The target is a DUF7793 domain-containing protein from Thalassotalea, and the sequence used here may be one domain of it. The site is a mostly helical surface where acidic and amide side chains mix with aromatic and aliphatic ones. The binder is a 121-residue nanobody, numbered sequentially along its chain. Nothing here has been tested at the bench, so all structures and effects on binding are model predictions.

Target sequence: MIQNQHGCVHIECQGNIIIATLTGAFNDLGANTYAQGVEKVVESFHENKYAILVDNTKLEGGTPEAYQIVEQHNQWLNSTSLVAKAFVVRSEVTTNLIKSLSPSVNQQTTKSFNEKSEAMKWLQTLLK

Starting nanobody: QVQLVESGGRLVQTGGSLRLSCAASGDTLNNYLVGWFRQAPGKEREFVAAIRWYLGLTYYADSVAGRFTISRDNAKNTVALQMNSLKPEDTAIYYCAAHRGTVSRKDADYWGQGTQVTVSS

Computed backbone of the complex, before any changes:
Amino acid sequence: MIQNQHGCVHIECQGNIIIATLTGAFNDLGANTYAQGVEKVVESFHENKYAILVDNTKLEGGTPEAYQIVEQHNQWLNSTSLVAKAFVVRSEVTTNLIKSLSPSVNQQTTKSFNEKSEAMKWLQTLLK
Amino acid sequence: QVQLVESGGRLVQTGGSLRLSCAASGDTLNNYLVGWFRQAPGKEREFVAAIRWYLGLTYYADSVAGRFTISRDNAKNTVALQMNSLKPEDTAIYYCAAHRGTVSRKDADYWGQGTQVTVSS
Repeated sequence: MIQNQHGCVHIECQGNIIIATLTGAFNDLGANTYAQGVEKVVESFHENKYAILVDNTKLEGGTPEAYQIVEQHNQWLNSTSLVAKAFVVRSEVTTNLIKSLSPSVNQQTTKSFNEKSEAMKWLQTLLK
Repeated sequence: QVQLVESGGRLVQTGGSLRLSCAASGDTLNNYLVGWFRQAPGKEREFVAAIRWYLGLTYYADSVAGRFTISRDNAKNTVALQMNSLKPEDTAIYYCAAHRGTVSRKDADYWGQGTQVTVSS
């Protein structure tokens, strides 16, 4: 059986803002790609304050194993200099599901947006 | 709490190889970076290598990249450092360490007692 990553991850930075775009339905391999990609960028900021924008507008869900990886990722983020995380979503239902399946998100300063530009503006204000 | 015990340090010749082991006990390592720091006489302790336990993501100092390999064994709850192409500059006390957060933190939550590695000419 060929092991396939499900879910597509694109990660870029603008200053100290990590912009992650998640597309499709995620298995454990896809979630691990997302988590490792973000954590690698966080390490490049050293101890400096940073923020994350997660574009979930094309996210279609994930397996239970994917959400376990996301929860461990969020536990790690909570020990870093993360200032805030913005979720770009088509519906608050997506954000509420993520918070339910990864309770560690509730320790973060988060806000949901329908538009990426508004999310970026909010994060830039909190970083100064 | 986490307890860390290093083993495997010894005298080796330049160009040789050595494998260090770190046994962890106590709490789970899932959200920890576990790895190695070293301290040569008269120098500050410096980062060598670490593994993000749950994800398997590895990090290396530039001075050891390509020569050292860090790995973990979940069943034995151990971390190993395979050191190849050893140089006299690698001579140091090697400490196993575990911490939450980024590798750039110099202050780990838990430290082992250290194991001496000496690389002779």

At the start, the binder's CDR2 lies across the target's Ala35, Gln36, Glu39, Lys40, Ile69 and Gln72, while CDR3 meets Glu43, His46, Glu47 and Trp76. Mutations are always in the binder. Each design is compared with the parent sequence, meaning the best one so far.

Design 1 combines L55I, R100Y and R105N, and ranks far worse. In the parent, Leu55 rests against the target's Ala35, Gln36 and Glu39, Arg100 grazes Ser79, and the Arg105 backbone hydrogen-bonds to Glu47. The variant has no reliable placement on the target, so no single mutation can be blamed.

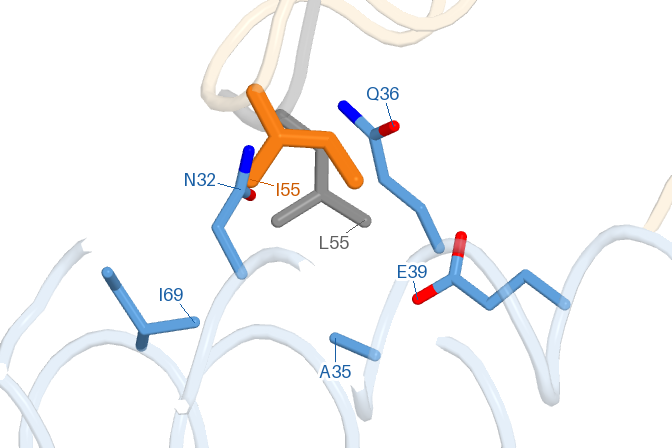
L55I overlaid on the parent pose near Ala35, Gln36 and Glu39, with the old side chain gray, the new one orange and target residues blue. Throughout, dashed lines are the polar contacts of just the one model drawn; the text goes by what most predictions agree on, which may be fewer bonds.

Design 2 carries N30S, G101L and S104P, and predicted affinity falls sharply. Asn30 only brushes the target's Gln72, but Gly101 makes a backbone hydrogen bond to Trp76, and Ser104 touches His46 and hydrogen-bonds to Glu47. No dependable pose emerges. Leucine and proline both restrict the backbone and may distort CDR3.

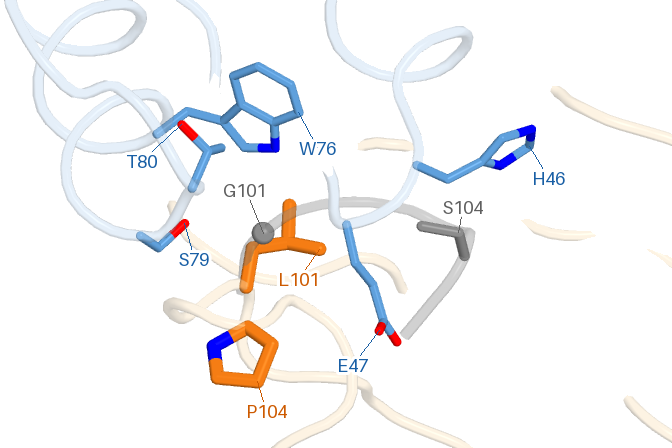
G101L and S104P near the target's His46, Glu47 and Trp76.

In design 3, Y54K, G101S and T102I are predicted to be strongly deleterious. The parent's Tyr54 covers the target's Ile69 and Gln72, while Thr102 sits against Glu43 and Trp76 and hydrogen-bonds to Glu47. Losing the ring, the hydroxyl or the flexibility of Gly101 could each matter, but the complex is too uncertain to say.

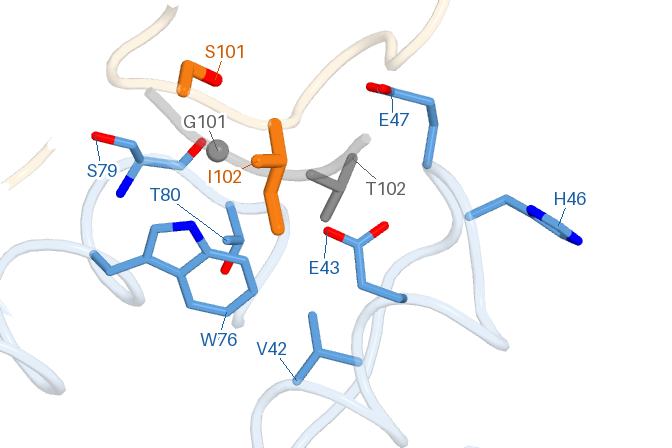
T102I and G101S overlaid on the parent pose near Glu43, Glu47 and Trp76.

Design 4, with Y54K, L57Y and S104N, ranks far worse. Besides changing Tyr54 and Ser104, it puts a larger ring where Leu57 lies along the target's Gln36 and Lys40. Again the nanobody cannot be placed with confidence.

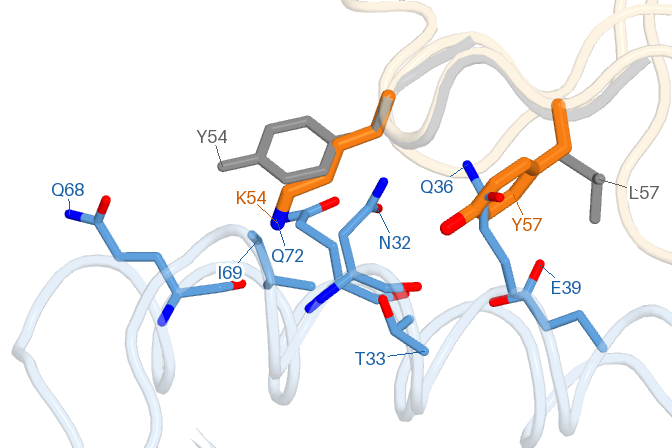
L57Y and Y54K overlaid on the parent pose near Gln36, Ile69 and Gln72.

Design 5 is S104N alone, which is predicted to be neutral. Asn104 does not maintain the serine's contacts with the target's His46 and Glu47, and the Arg105 backbone bond to Glu47 also goes. These contacts therefore seem dispensable, which points to the CDR2 mutations as the likelier problem in design 4. The parent stays.

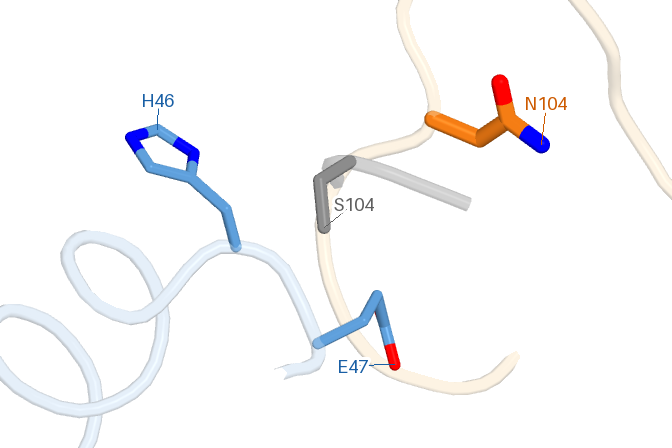
S104N beside the target's His46 and Glu47.

Design 6 introduces L33Y in CDR1 and ranks better. Leu33 hardly reaches the target's Glu43 and Trp76, whereas Tyr33 settles against Trp76, plausibly because a broad aromatic ring suits the indole surface. The binder's Asn30 and Arg100 gain contact with Gln72 and Ser79, respectively, while Ser104 leaves His46 and Arg105 loses its bond to Glu47. This becomes the parent sequence.

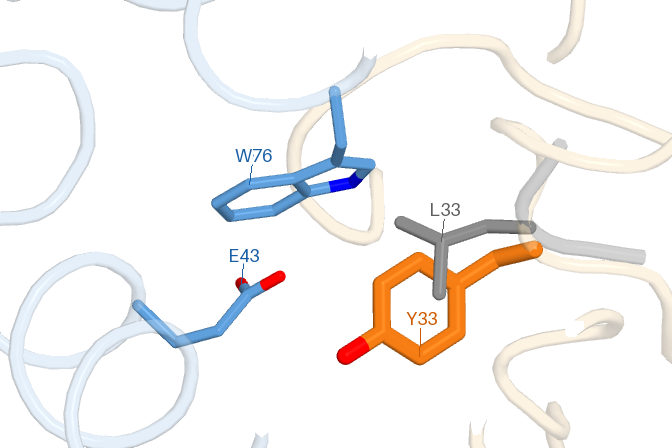
L33Y beside the target's Glu43 and Trp76.

With L55F, Y59S and G101F in design 7, predicted affinity drops steeply. In the parent, the Leu55 backbone bonds to the target's Asn32 and Gln36, Tyr59 leans on Glu43, and Gly101 bonds to Trp76. The variant yields no trustworthy pose. Every design replacing Gly101 has behaved this way, though each carries other mutations too.

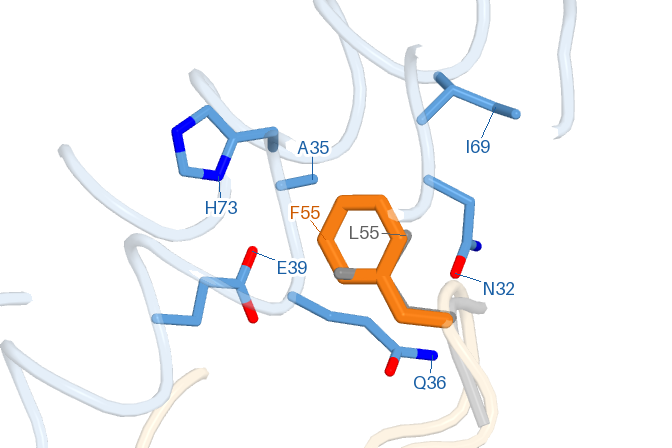
L55F overlaid on the parent pose near Ala35, Gln36, Glu39 and Ile69.

Design 8 pairs R52G with L55S and is predicted to be severely damaging. Arg52 forms a salt bridge with the target's Glu39 and lies against Trp76, and Leu55 covers Ala35. Removing both the charge and the nonpolar bulk probably leaves CDR2 little to hold, and its position becomes uncertain.

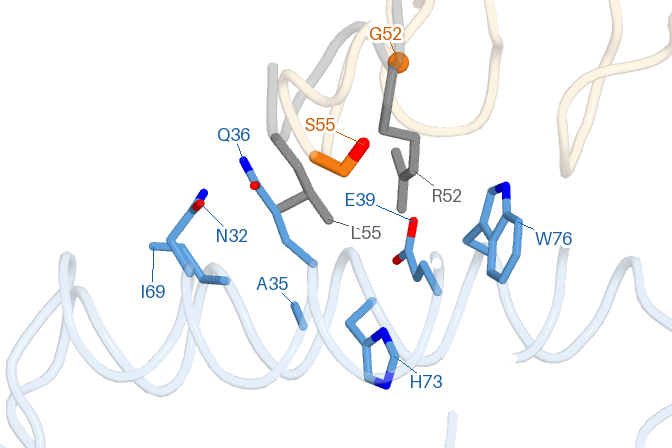
L55S and R52G overlaid on the parent pose near Ala35, Glu39 and Trp76.

R52F, Y54M and T102Y make up design 9, which ranks far worse. Phenylalanine cannot reproduce the salt bridge to the target's Glu39, methionine replaces the ring over Ile69 and Gln72, and tyrosine may be too large beside Glu43 and Trp76. Without a credible pose, these explanations cannot be separated.

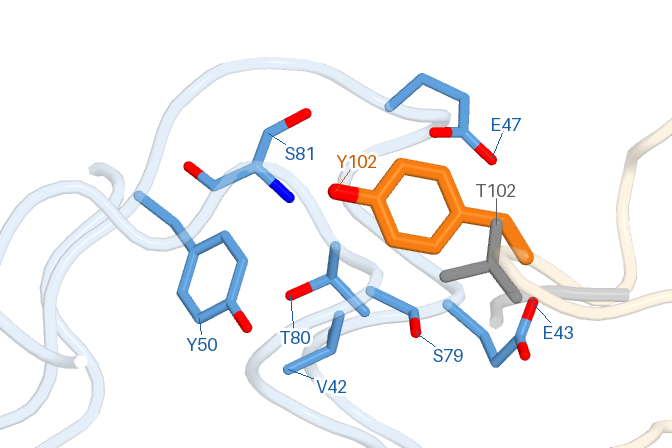
T102Y overlaid on the parent pose near Glu43, Glu47 and Thr80.

Design 10 makes the single mutation T102S, and predicted affinity falls. Thr102 touches the target's Glu43 and Trp76 and hydrogen-bonds to Glu47. Ser102 bonds to Glu43 instead and still touches Glu47, but leaves Trp76. A new bond from the binder's Tyr33 to Glu43 does not compensate, suggesting that threonine's methyl group provides useful packing.

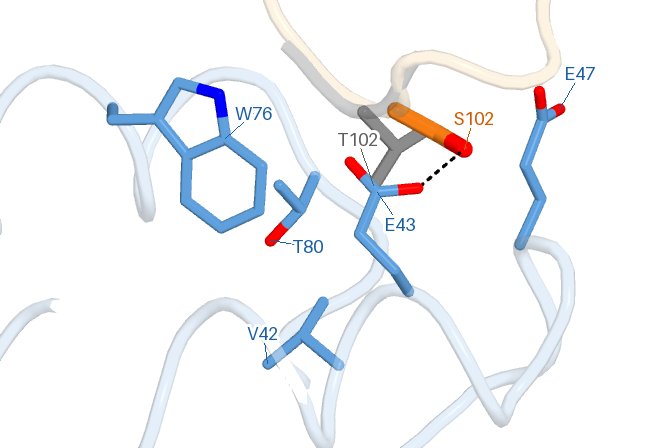
T102S among the target's Glu43, Glu47 and Trp76.

In design 11, N30L with R52G is predicted to be strongly deleterious. The pose shifts: position 30 moves from the target's Gln72 to its Leu29, and Gly52 merely skims Gln36, with no salt bridge to Glu39. The binder's Tyr59 gains Lys40, but Tyr54 leaves Ile69, and Leu55 leaves Asn32 and Ala35. This fits Arg52 acting as an anchor, although N30L may contribute.

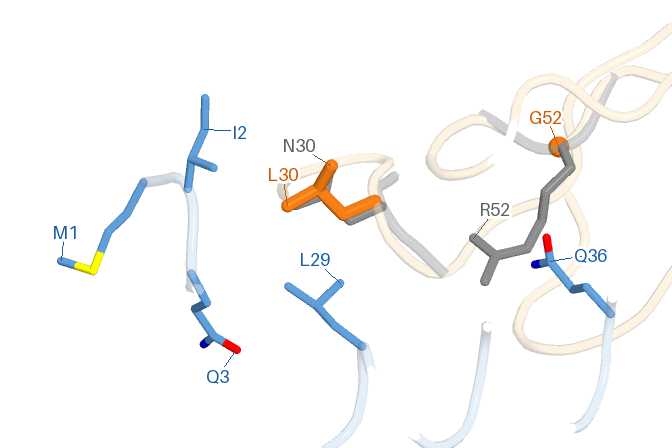
R52G and N30L with the target's Leu29 and Gln36, the parent binder overlaid on the new pose.

Design 12 combines L55F and H99I and is predicted to be beneficial. Phe55 gives up leucine's backbone bonds, but its ring spreads over the target's Asn32, Ala35, Gln36 and Glu39 and reaches Ile69 and His73, bridging two helical stretches. Position 99 makes no lasting target contact before or after. The ring is the more visible explanation, though an indirect effect of Ile99 remains possible. Elsewhere, the binder's Asn31 bonds to Gln75, Thr102 reaches Thr80 and the Ser104 backbone bonds to Glu43, while Asn30 and Val103 lose some packing. Both mutations enter the parent sequence, and L55F now looks an unlikely sole cause of the result in design 7.

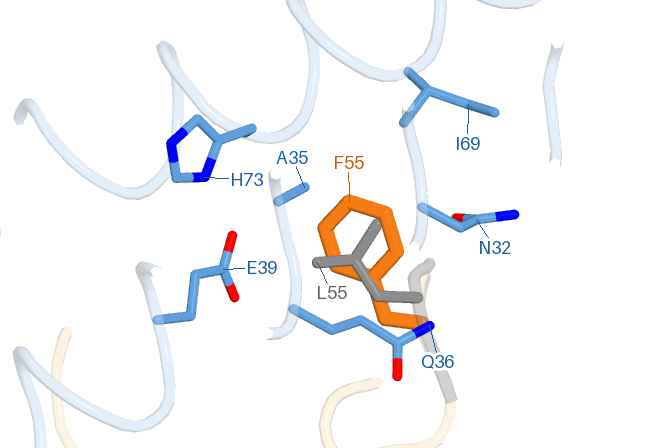
L55F among the target's Asn32, Ala35, Gln36, Glu39, Ile69 and His73.

L57P, in design 13, ranks far worse. Leu57 spans the target's Gln36 and Lys40, but proline reaches only Gln36. The binder's Phe55 also loses Gln36 and Glu39, and Asn31 loses its bond to Gln75, although Asn30 regains Gln72. Proline's short, rigid ring probably both reduces coverage and reshapes CDR2.

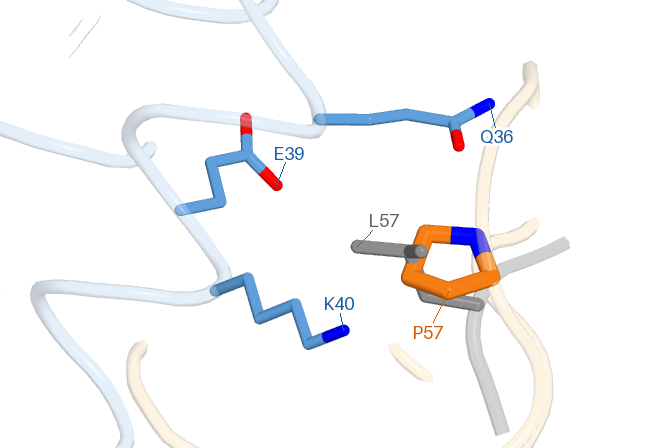
L57P near the target's Gln36, Glu39 and Lys40.

Design 14 carries T102A and is predicted to be damaging. Threonine nestles among the target's Glu43, Trp76 and Thr80 and bonds to Glu47, while alanine only grazes them. The binder's Arg52 and Phe55 gain hydrogen bonds, but Asn31 loses its bond to Gln75 and Phe55 leaves Asn32. As with serine, the smaller side chain seems to underfill this space.

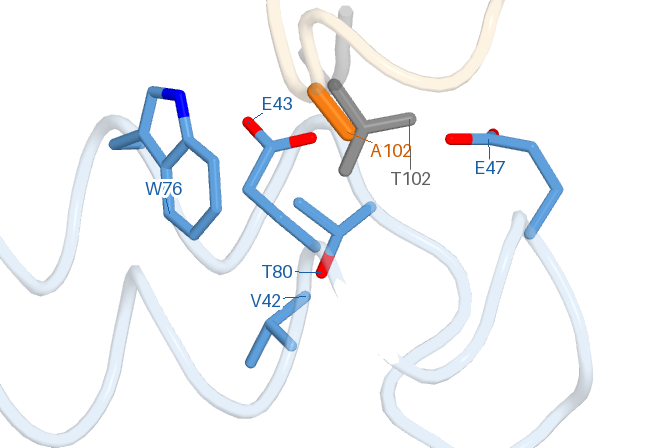
T102A among the target's Glu43, Glu47, Trp76 and Thr80.

Design 15 brings together Y33H, V103I and S104N, and predicted affinity rises. His33 keeps the tyrosine's hydrogen bond to the target's Glu43 and its contact with Trp76. Ile103 retains the backbone bond to Glu43 and adds side-chain contact there. Asn104 loses serine's backbone bond to Glu43 but both bonds to and rests against Glu47. Meanwhile, the binder's Tyr54 leaves Ile69 and Arg105 leaves Glu47. A closer fit along the glutamates may explain the gain, but no one mutation can be credited. All three pass into the parent sequence.

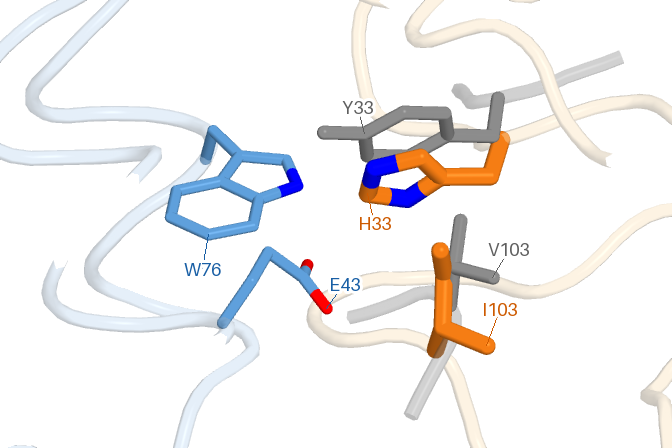
Y33H and V103I near the target's Glu43 and Trp76.

Design 16 introduces R100K, which is predicted to be tolerated, with essentially no change in rank. Arg100 rests on the target's Ser79, while Lys100 keeps the charge but makes only glancing contact. That contact seems to contribute little, and arginine is retained.

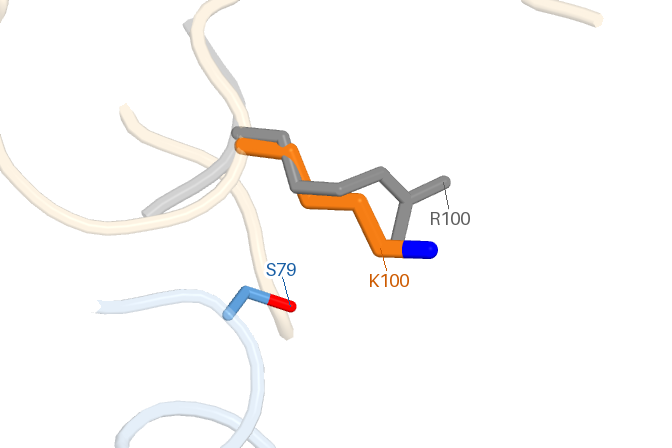
R100K beside the target's Ser79.

The best overall is design 15, which differs from the start by L33H, L55F, H99I, V103I and S104N. It ranks far better than the starting nanobody, and its interface is predicted with confidence.

Final sequence: QVQLVESGGRLVQTGGSLRLSCAASGDTLNNYHVGWFRQAPGKEREFVAAIRWYFGLTYYADSVAGRFTISRDNAKNTVALQMNSLKPEDTAIYYCAAIRGTINRKDADYWGQGTQVTVSS

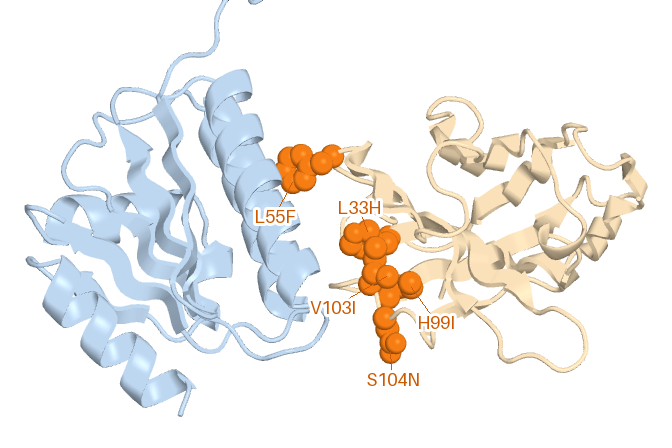
The final complex, with the target pale blue, the binder pale orange and side chains that differ from the start as orange spheres.

The predictions favor a binder that engages the target's glutamates while covering Trp76 and the surface around Ala35 and Ile69. In CDR2, that means Arg52 paired with Glu39, a large nonpolar side chain such as phenylalanine at 55, and leucine at 57 along Gln36 and Lys40. Tyr54 and Tyr59 lie against Gln72 and Glu43, though neither is tested alone. Position 33 suits a ring that can meet Trp76 and hydrogen-bond to Glu43, as tyrosine and histidine do. In CDR3, the favored pattern is glycine at 101, threonine at 102 and an aliphatic residue at 103 whose backbone bonds to Glu43. Position 104 accepts serine or asparagine, and 100 accepts arginine or lysine.

The clearest changes to avoid are proline at 57 and serine or alanine at 102. Replacing Arg52, Tyr54 or Gly101 also looks risky, although that evidence comes only from designs with several mutations.